# Mutating a minibinder against a DUF309 protein

The target was a DUF309 domain-containing protein from Roseobacteraceae.

Target sequence: MGWTPAYPAYVPGQTLRPPDDAYADLRETVKPGMTPEELADCRAWTEGWRLFDAEYFWEAHEVWEPIWMQLPPNSAARHVSQAAIQLANAALKIRMGRPGAALRLCKLAREHVIRTNGRQALGMHPTSLLSRIEKVEERLRLCAL

Starting minibinder: QSFYPPITEETYEELLAAIERSRGEISEEEAEEALRLLEEAKETGRPSSDLLMVMHAYEPNPQ

Co-folded model of the target and the binder:
């Protein structure tokens, strides 16, 4: 899969769920035993951010899950990947018209940014994640208007 | 998906409790949807990306 998704973005309750194997090629770039440094450069991570920026929030979550699953608990990389997944989920909940759930997810994502203790992981400084969380929180404030 | 472990009874109970504690922060529709997904995952015994979304949204405190 290139940078252009083959299916419309999945928004539960609004659009069709893509086939189960739609993003398998990206997910399979995550191999057992990859270090956090190798994961930072894998297509699941980098293309996942392209999906997120294109507002394919469910899909970003899908391709990031294998990364999160194999990282050690309480490592900086685990916290970074979990915050990214929670951020995508928050943005998705906004699209679904569920701002309370989105706000809760933003709070959880911020907690994981804090738990990185300022350490960079997966090629991201925690302030980059924080900036992205702040943008989603701004969207929540605009929805309240 | 091949990366998801089966949920344990302990994880199930923690997720259930976390969802119930959140009822004052989320809509009733959101809470019922999370409970439905949790029950489906328990019945099928198969992990799914939908279960992982529930786990991330409620962050169970496994023993």
């Amino acid at each position: 899969m290139g940078w252009t998704p083959a299916y419309p973005a999945y928004v539960p309750g609004q659009t069709l769920r893509p086939p189960d194997d739609a993003y398998a090629d990206l997910r399979e770039t995550v191999k057992p035993g990859m270090t956090p440094e190798e994961l930072a450069d894998c297509r699941a991570w980098t293309e996942g951010w392209r999906l997120f920026d294109a507002e394919y929030f469910w899909e970003a979550h899908e391709v990031w899950e294998p990364i999160w699953m194999q990282l050690p608990p309480n490592s900086a990389a685990r916290h970074v990947s979990q915050a990214a997944i929670q951020l995508a989920n928050a943005a998705l909940k906004i699209r679904m018209g569920r701002p309370g759930a989105a706000l809760r997810l933003c709070k959880l994502a911020r907690e994981h940014v804090i738990r990185t203790n300022g350490r960079q992981a997966l090629g991201m400084h925690p302030t980059s994640l924080l900036s992205r969380i702040e943008k989603v929180e701004e969207r929540l404030r605009l929805c309240a208007l | 998906q091949s990366f998801y472990p089966p949920i344990t009874e302990e994880t199930y109970e923690e997720l259930l409790a976390a969802i119930e504690r959140s009822r004052g922060e989320i809509s009733e529709e959101e809470a019922e949807e999370a409970l439905r997904l949790l029950e489906e995952a328990k019945e099928t015994g198969r992990p799914s990306s939908d279960l992982l979304m529930v786990m991330h949204a409620y962050e169970p405190n496994p023993q």

Every structure and binding outcome described here was predicted by computer, not measured.

## Round 1: P5M/S49N

The predicted outcome of P5M/S49N for target engagement was a loss, so the starting design remained the parent. Binder loop residue P5 had rested against target M69, while S49 in helix 3 had hydrogen-bonded to target E62. The variant could not be placed reliably. Asparagine may have fitted poorly where a small hydroxyl sufficed, but either mutation could have been responsible.

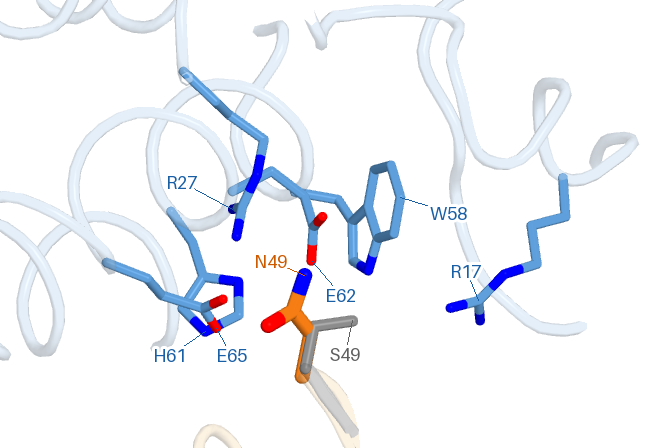
S49N overlaid on the parent's pose, with the old side chain gray, the new one orange and target residues, including R17 and E62, blue. Each close-up shows one of several predicted models, with close polar atoms joined by dashes; some don't hold up in repeat predictions, and the text doesn't count them.

## Round 2: L52K/A57M

Under L52K/A57M, the interface was predicted to weaken, and the parent stayed. In binder helix 3, L52 had touched target E65, and A57 had sat against target L105 while its backbone hydrogen-bonded to target R104. No dependable complex emerged. Methionine may have been too large for alanine's space, though it was not tested alone.

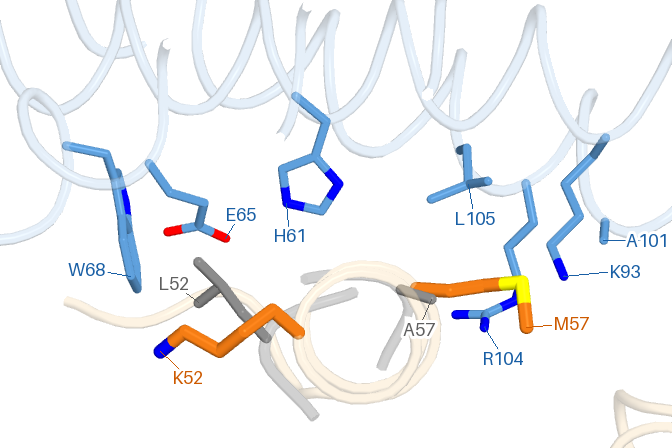
L52K and A57M near target E65, R104 and L105.

## Round 3: D50S/E59F

The D50S/E59F variant was predicted to engage the target less strongly than the parent and was dropped. Binder D50 in helix 3 had formed a salt bridge with target R17, and loop residue E59 had hydrogen-bonded to target Q86 and H112. The new pose was uncertain, but serine lacks the charge for that bridge, and a phenyl ring cannot replace those hydrogen bonds.

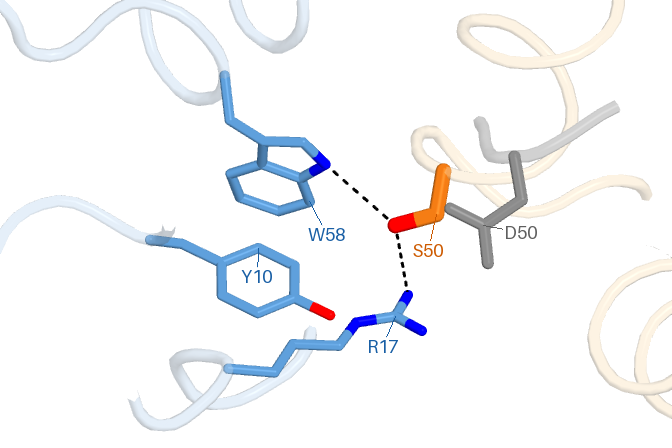
D50S with target Y10, R17 and W58.

## Round 4: S22H/I26V

The binder bearing S22H/I26V was predicted to bind more tightly and became the parent. In its helix 1, S22 had only grazed target R104, whereas H22 lay against it and formed a hydrogen bond. V26 met target A101, where I26 had made no lasting contact. Longer reach at 22 and a more compact hydrophobic group at 26 may both have helped seat the helix.

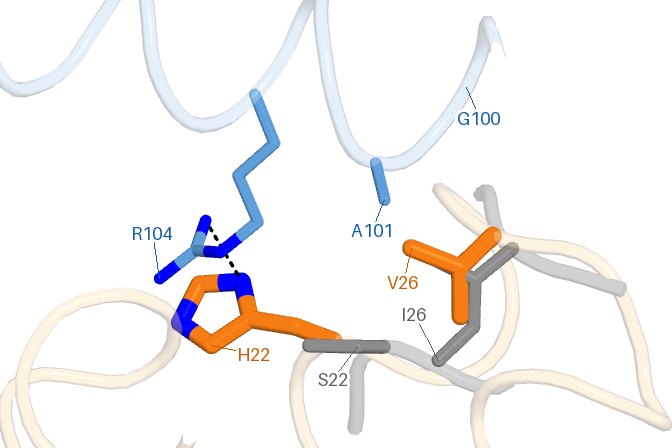
S22H and I26V with target G100, A101 and R104.

## Round 5: Y4D/V26W

The computed result of Y4D/V26W was a large loss, and neither mutation was kept. Binder loop residue Y4 had covered target E65 and M69, and V26 had adjoined target A101. With no trustworthy pose, the cause remained open: aspartate might have been repelled by target E65, or tryptophan might have overfilled valine's space.

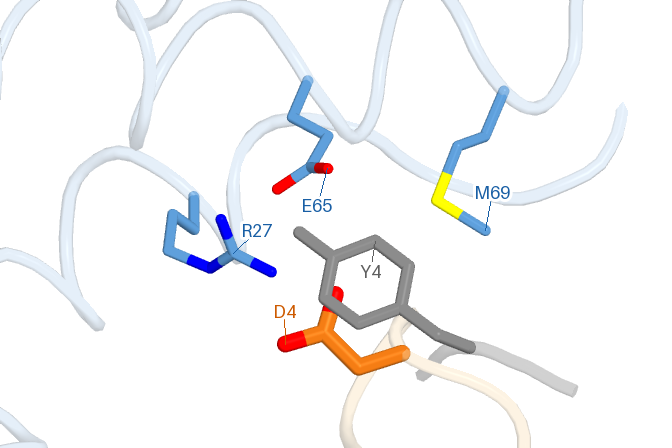
Y4D beside target R27, E65 and M69.

## Round 6: H22Q/E33Y

With H22Q/E33Y, the modelled interface became weaker, so the parent stood. Binder Q22 kept the hydrogen bond to target R104 but lost the packing that the ring had supplied. In helix 2, Y33 gave up E33's salt bridge to target R98 and found no steady partner. Binder V26 also left target A101, and binder E59 lost a hydrogen bond to target Q82. The missing ring, the missing charge or both could explain the decline.

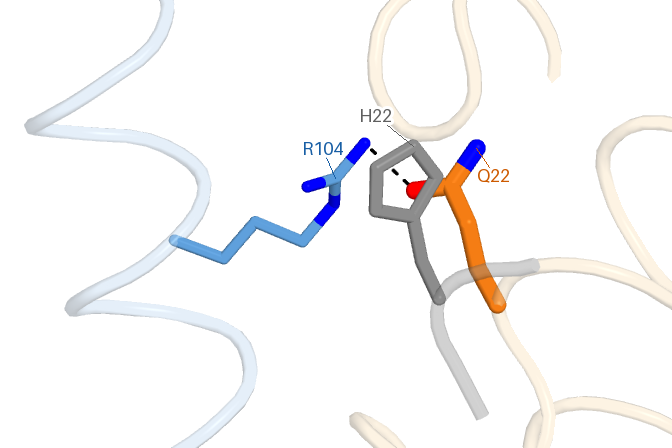
H22Q next to target R104.

## Round 7: E30D/P60E

The E30D/P60E variant was predicted to engage far more strongly and became the parent. In binder helix 2, D30 preserved the salt bridges to target K93 and R98, while its packing shifted from target A101 to R98. Loop residue E60 merely brushed target R104, where P60 had lacked a steady contact.

Next door, binder E59 gained a backbone hydrogen bond to target R104 and escaped the like charge of target E111, though it lost contact with L108. A shorter acid may have drawn helix 2 closer, or removing proline may have let the loop settle differently.

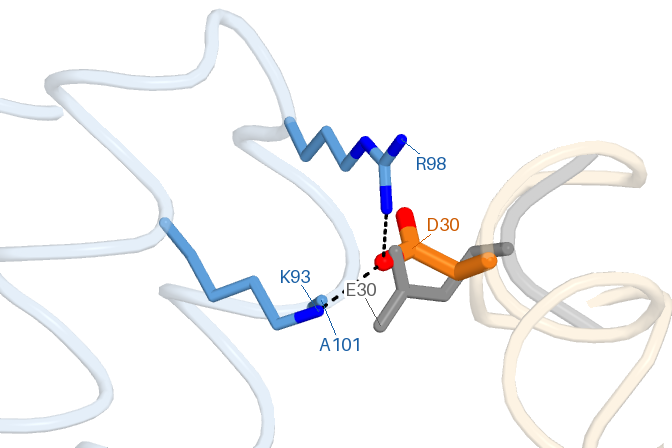
E30D among target K93, R98 and A101.

## Round 8: F3L/E60F

The binder carrying F3L/E60F was expected to bind far less tightly than the parent and was discarded. Its loop residue F3 had spread across target R27, P66 and M69, but L3 scarcely reached R27. F60 found no stable contact, and binder H22 and V26 lost their hold on target R104 and A101. An aromatic ring at 3 may have helped orient the binder, though E60F could have shared the blame.

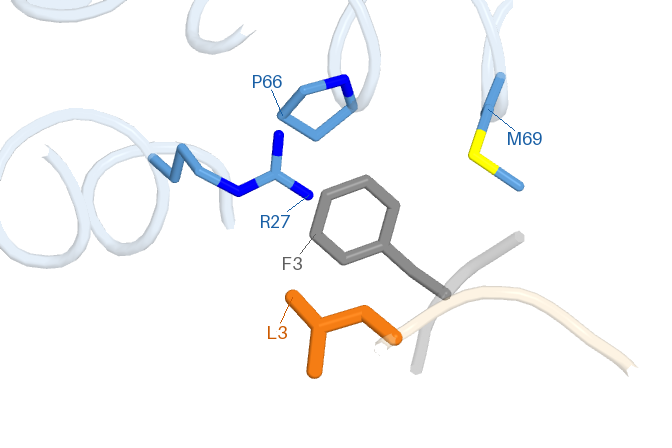
F3L facing target R27, P66 and M69.

## Round 9: P5Q/H56T

The predicted effect of P5Q/H56T was a large loss, leaving the parent in place. Binder P5 had only skimmed target M69. By contrast, H56 in helix 3 had nestled among target W68, Q82 and I85, hydrogen-bonding to E65 and, through its backbone, to Q86. The variant had no reliable placement. Threonine was plausibly too short to replace a ring that supplied both bulk and polarity.

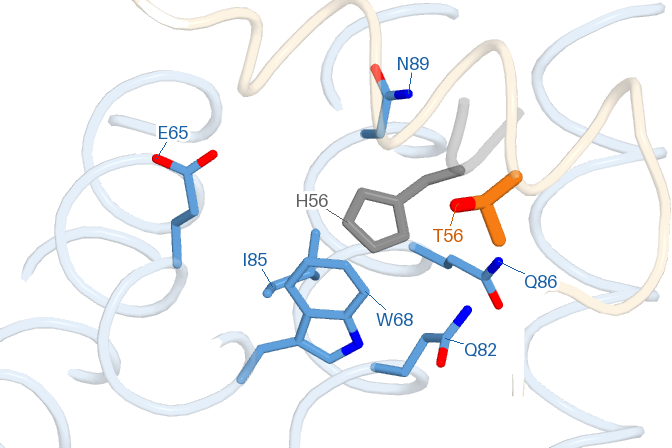
H56T amid target E65, W68, Q82, I85 and Q86.

## Round 10: E59F/Q63V

Under E59F/Q63V, the interface was predicted to become much weaker, and the parent was retained. Binder E59 had hydrogen-bonded to target Q82, Q86 and H112, while terminal Q63 had joined target N74 backbone to backbone. The resulting pose was unresolved. Since valine can still make backbone bonds, placing phenylalanine in a polar site seemed the likelier cause.

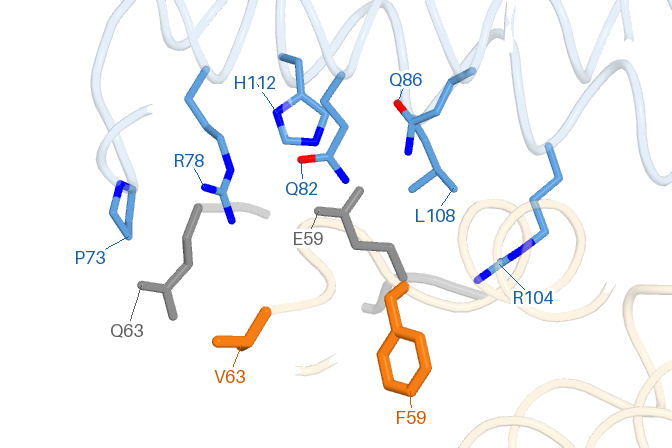
E59F and Q63V with target P73, Q82, Q86 and H112.

## Round 11: D30F/H56T

The D30F/H56T variant engaged far less strongly than the parent in the predictions and was set aside. It removed the binder acid that bridged target K93 and R98, along with the histidine beside target W68 and I85. No convincing pose was found. H56T had now appeared in two large losses, which suggested a need for histidine without isolating it.

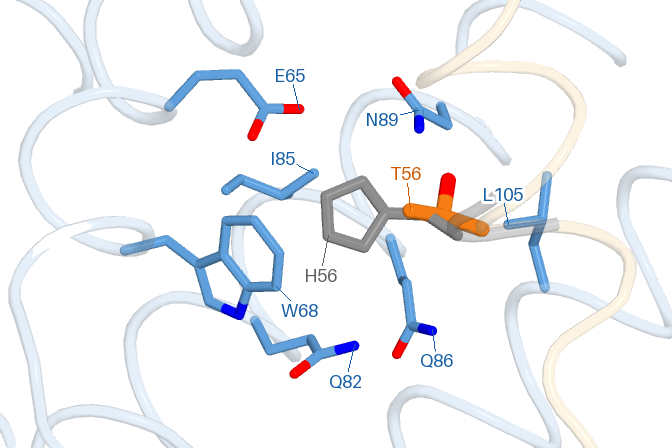
H56T superimposed on the parent's pose, near target E65, W68 and I85.

## Round 12: E59D/Q63I

The binder bearing E59D/Q63I was predicted to bind much less tightly and did not replace the parent. Its D59 made only glancing contact with target Q82, losing glutamate's hydrogen bonds to target Q82, Q86, H112 and R104. Binder I63 lost the link to target N74, and binder P62 left target E111 and R115. Aspartate keeps the charge but is one carbon shorter, so reach probably mattered at 59.

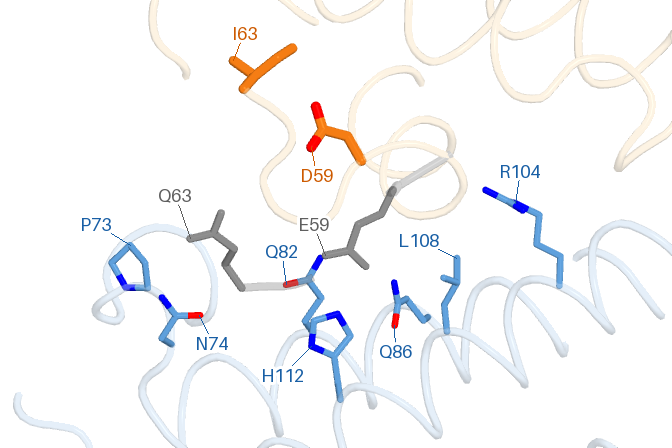
E59D and Q63I with target N74, Q82, Q86 and H112.

## Round 13: F3Y/H22Y

The predicted outcome of F3Y/H22Y was an improvement, and this variant became the parent. Binder Y3 kept the contact with target R27 but not P66 or M69, and Y22 lay against target R104 without histidine's hydrogen bond. These local changes did not explain the gain.

Helix 3 may have settled better: binder D50 gained a hydrogen bond to target W58, and binder M53 gained contact with target L92 and a backbone bond to N89. However, binder L52, H56 and Q63 each lost an interaction.

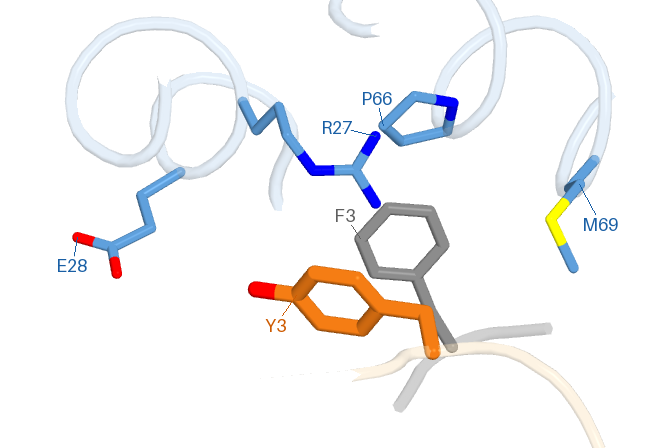
F3Y near target R27, E28, P66 and M69.

## Round 14: D30Q/P62A

With D30Q/P62A, the computed interface became far weaker, so the parent stayed. Binder D30 had paired with target K93 and R98, and loop residue P62 had leaned on target E111 and R115. The variant's position was uncertain. Neutral glutamine cannot form salt bridges, and alanine offers less surface and rigidity than proline, so both could have contributed.

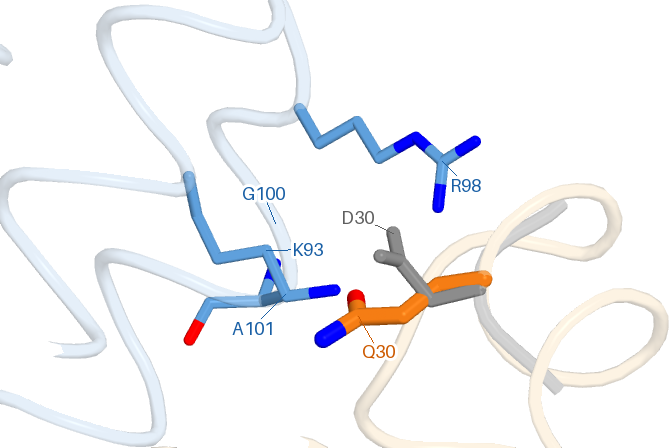
D30Q overlaid on the parent's pose, beside target K93, R98 and A101.

## Round 15: E13Q/Y22H

The E13Q/Y22H variant was predicted to engage less strongly than the parent and was not kept. Binder position 13 in helix 1 had no steady target contact before or after. H22 restored the hydrogen bond to target R104, and binder L52 and H56 regained contact with target E65 and Q82, respectively. Added contacts did not account for a loss, although tyrosine's broader ring may have suited the arginine better.

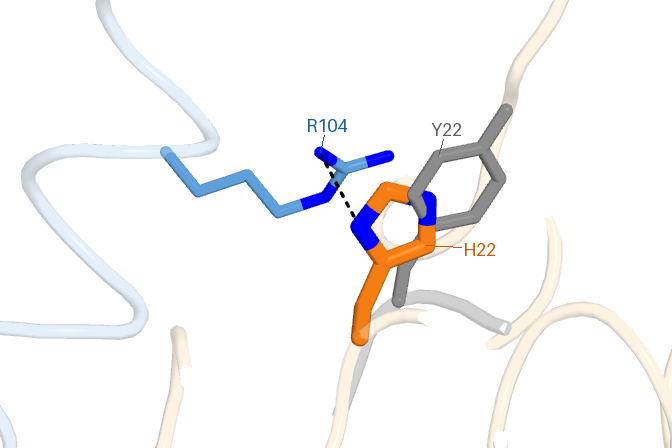
Y22H beside target R104.

## Round 16: Y22H/L52R

The binder carrying Y22H/L52R was expected to bind about as tightly as the parent, which was retained. Binder L52 had hardly met target H61 and E65, whereas R52 lay along E65 and formed a salt bridge with it. Binder H22 again hydrogen-bonded to target R104. The new charge pair may have offset a cost of losing tyrosine.

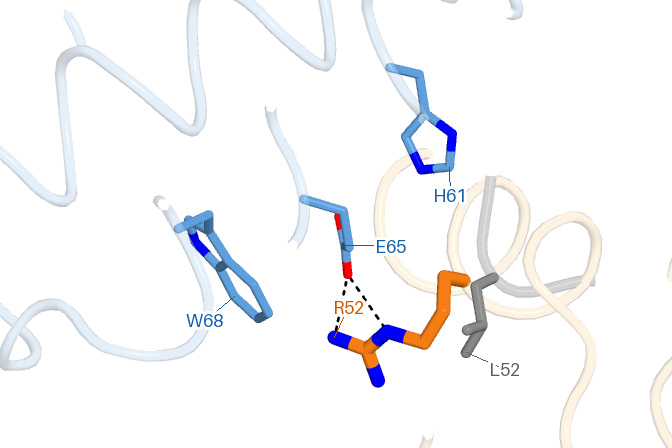
L52R with target H61, E65 and W68.

## Round 17: G24K/L52R

The predicted outcome of G24K/L52R was essentially no change, and neither mutation was carried forward. Binder position 24 in helix 1 made no lasting contact as glycine or lysine. R52 again bridged to target E65, but binder H56 lost its hydrogen bond to that same residue, and binder Y3 left target R27. Arginine may simply have traded one interaction for another.

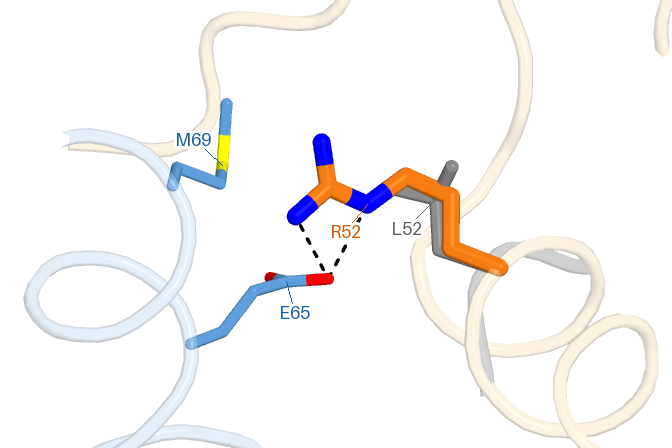
L52R near target E65 and M69.

## Round 18: E29Y/D50N

Under E29Y/D50N, the interface was predicted to weaken greatly, and the parent stood. Binder E29 in helix 2 had formed a salt bridge with target R98, while binder D50 had bridged to target R17 and hydrogen-bonded to W58. The variant could not be positioned with confidence, plausibly because both mutations removed a charge facing an arginine.

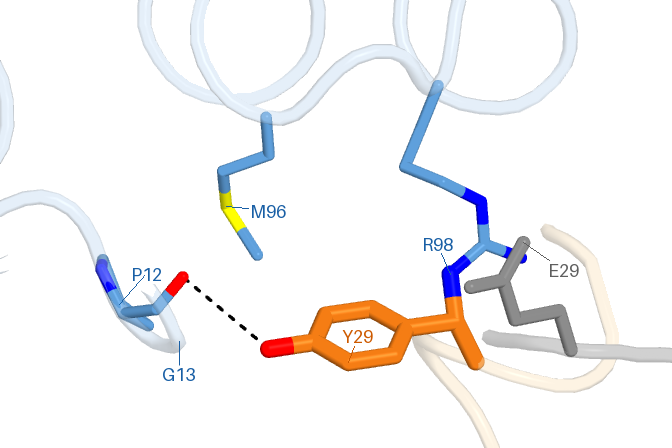
E29Y with target P12, G13, M96 and R98.

## The resulting design

The best design came from round 13. It carried F3Y/S22Y/I26V/E30D/P60E relative to the start, had a confidently modelled interface and was predicted to engage the target far better.

Final sequence: QSYYPPITEETYEELLAAIERYRGEVSEEDAEEALRLLEEAKETGRPSSDLLMVMHAYEENPQ

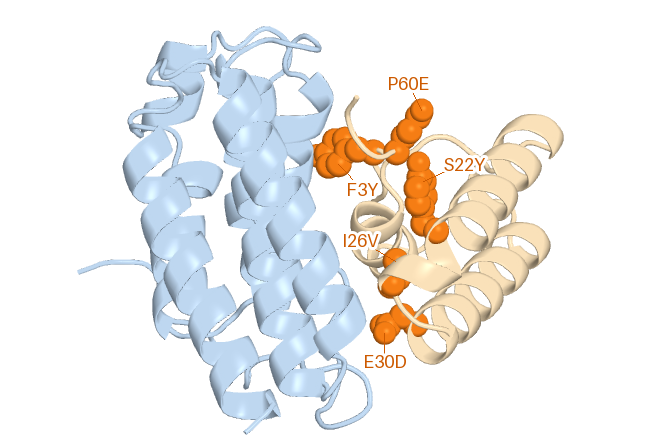
The final complex, with the target pale blue, the binder pale orange and side chains changed from the start as orange spheres.

## What the predictions favored

Because mutations came in pairs, preferences at single positions remained inferences. The predictions favored binder acids opposite the target's basic residues: E25 at R104, E29 at R98, D30 at K93 and R98, and D50 at R17. Length appeared to matter too, with aspartate preferred at 30 but glutamate at 59, where it reached target Q82, Q86 and H112.

In binder helix 3, the favored designs kept a small polar S49 by target E62, a hydrophobic M53 against target W58, H61 and L92, histidine at 56 by target W68 and I85, and a small A57 by target L105. Around this core, they had aromatic rings at binder positions 3 and 4, tyrosine at 22 against target R104, compact valine at 26 and proline at 62.

The changes to avoid, by these predictions, were neutralizing the interface acids, shortening binder E59, removing the contacting rings and putting bulky residues at 26 or 57. An added hydrogen bond or salt bridge did not by itself ensure better predicted binding.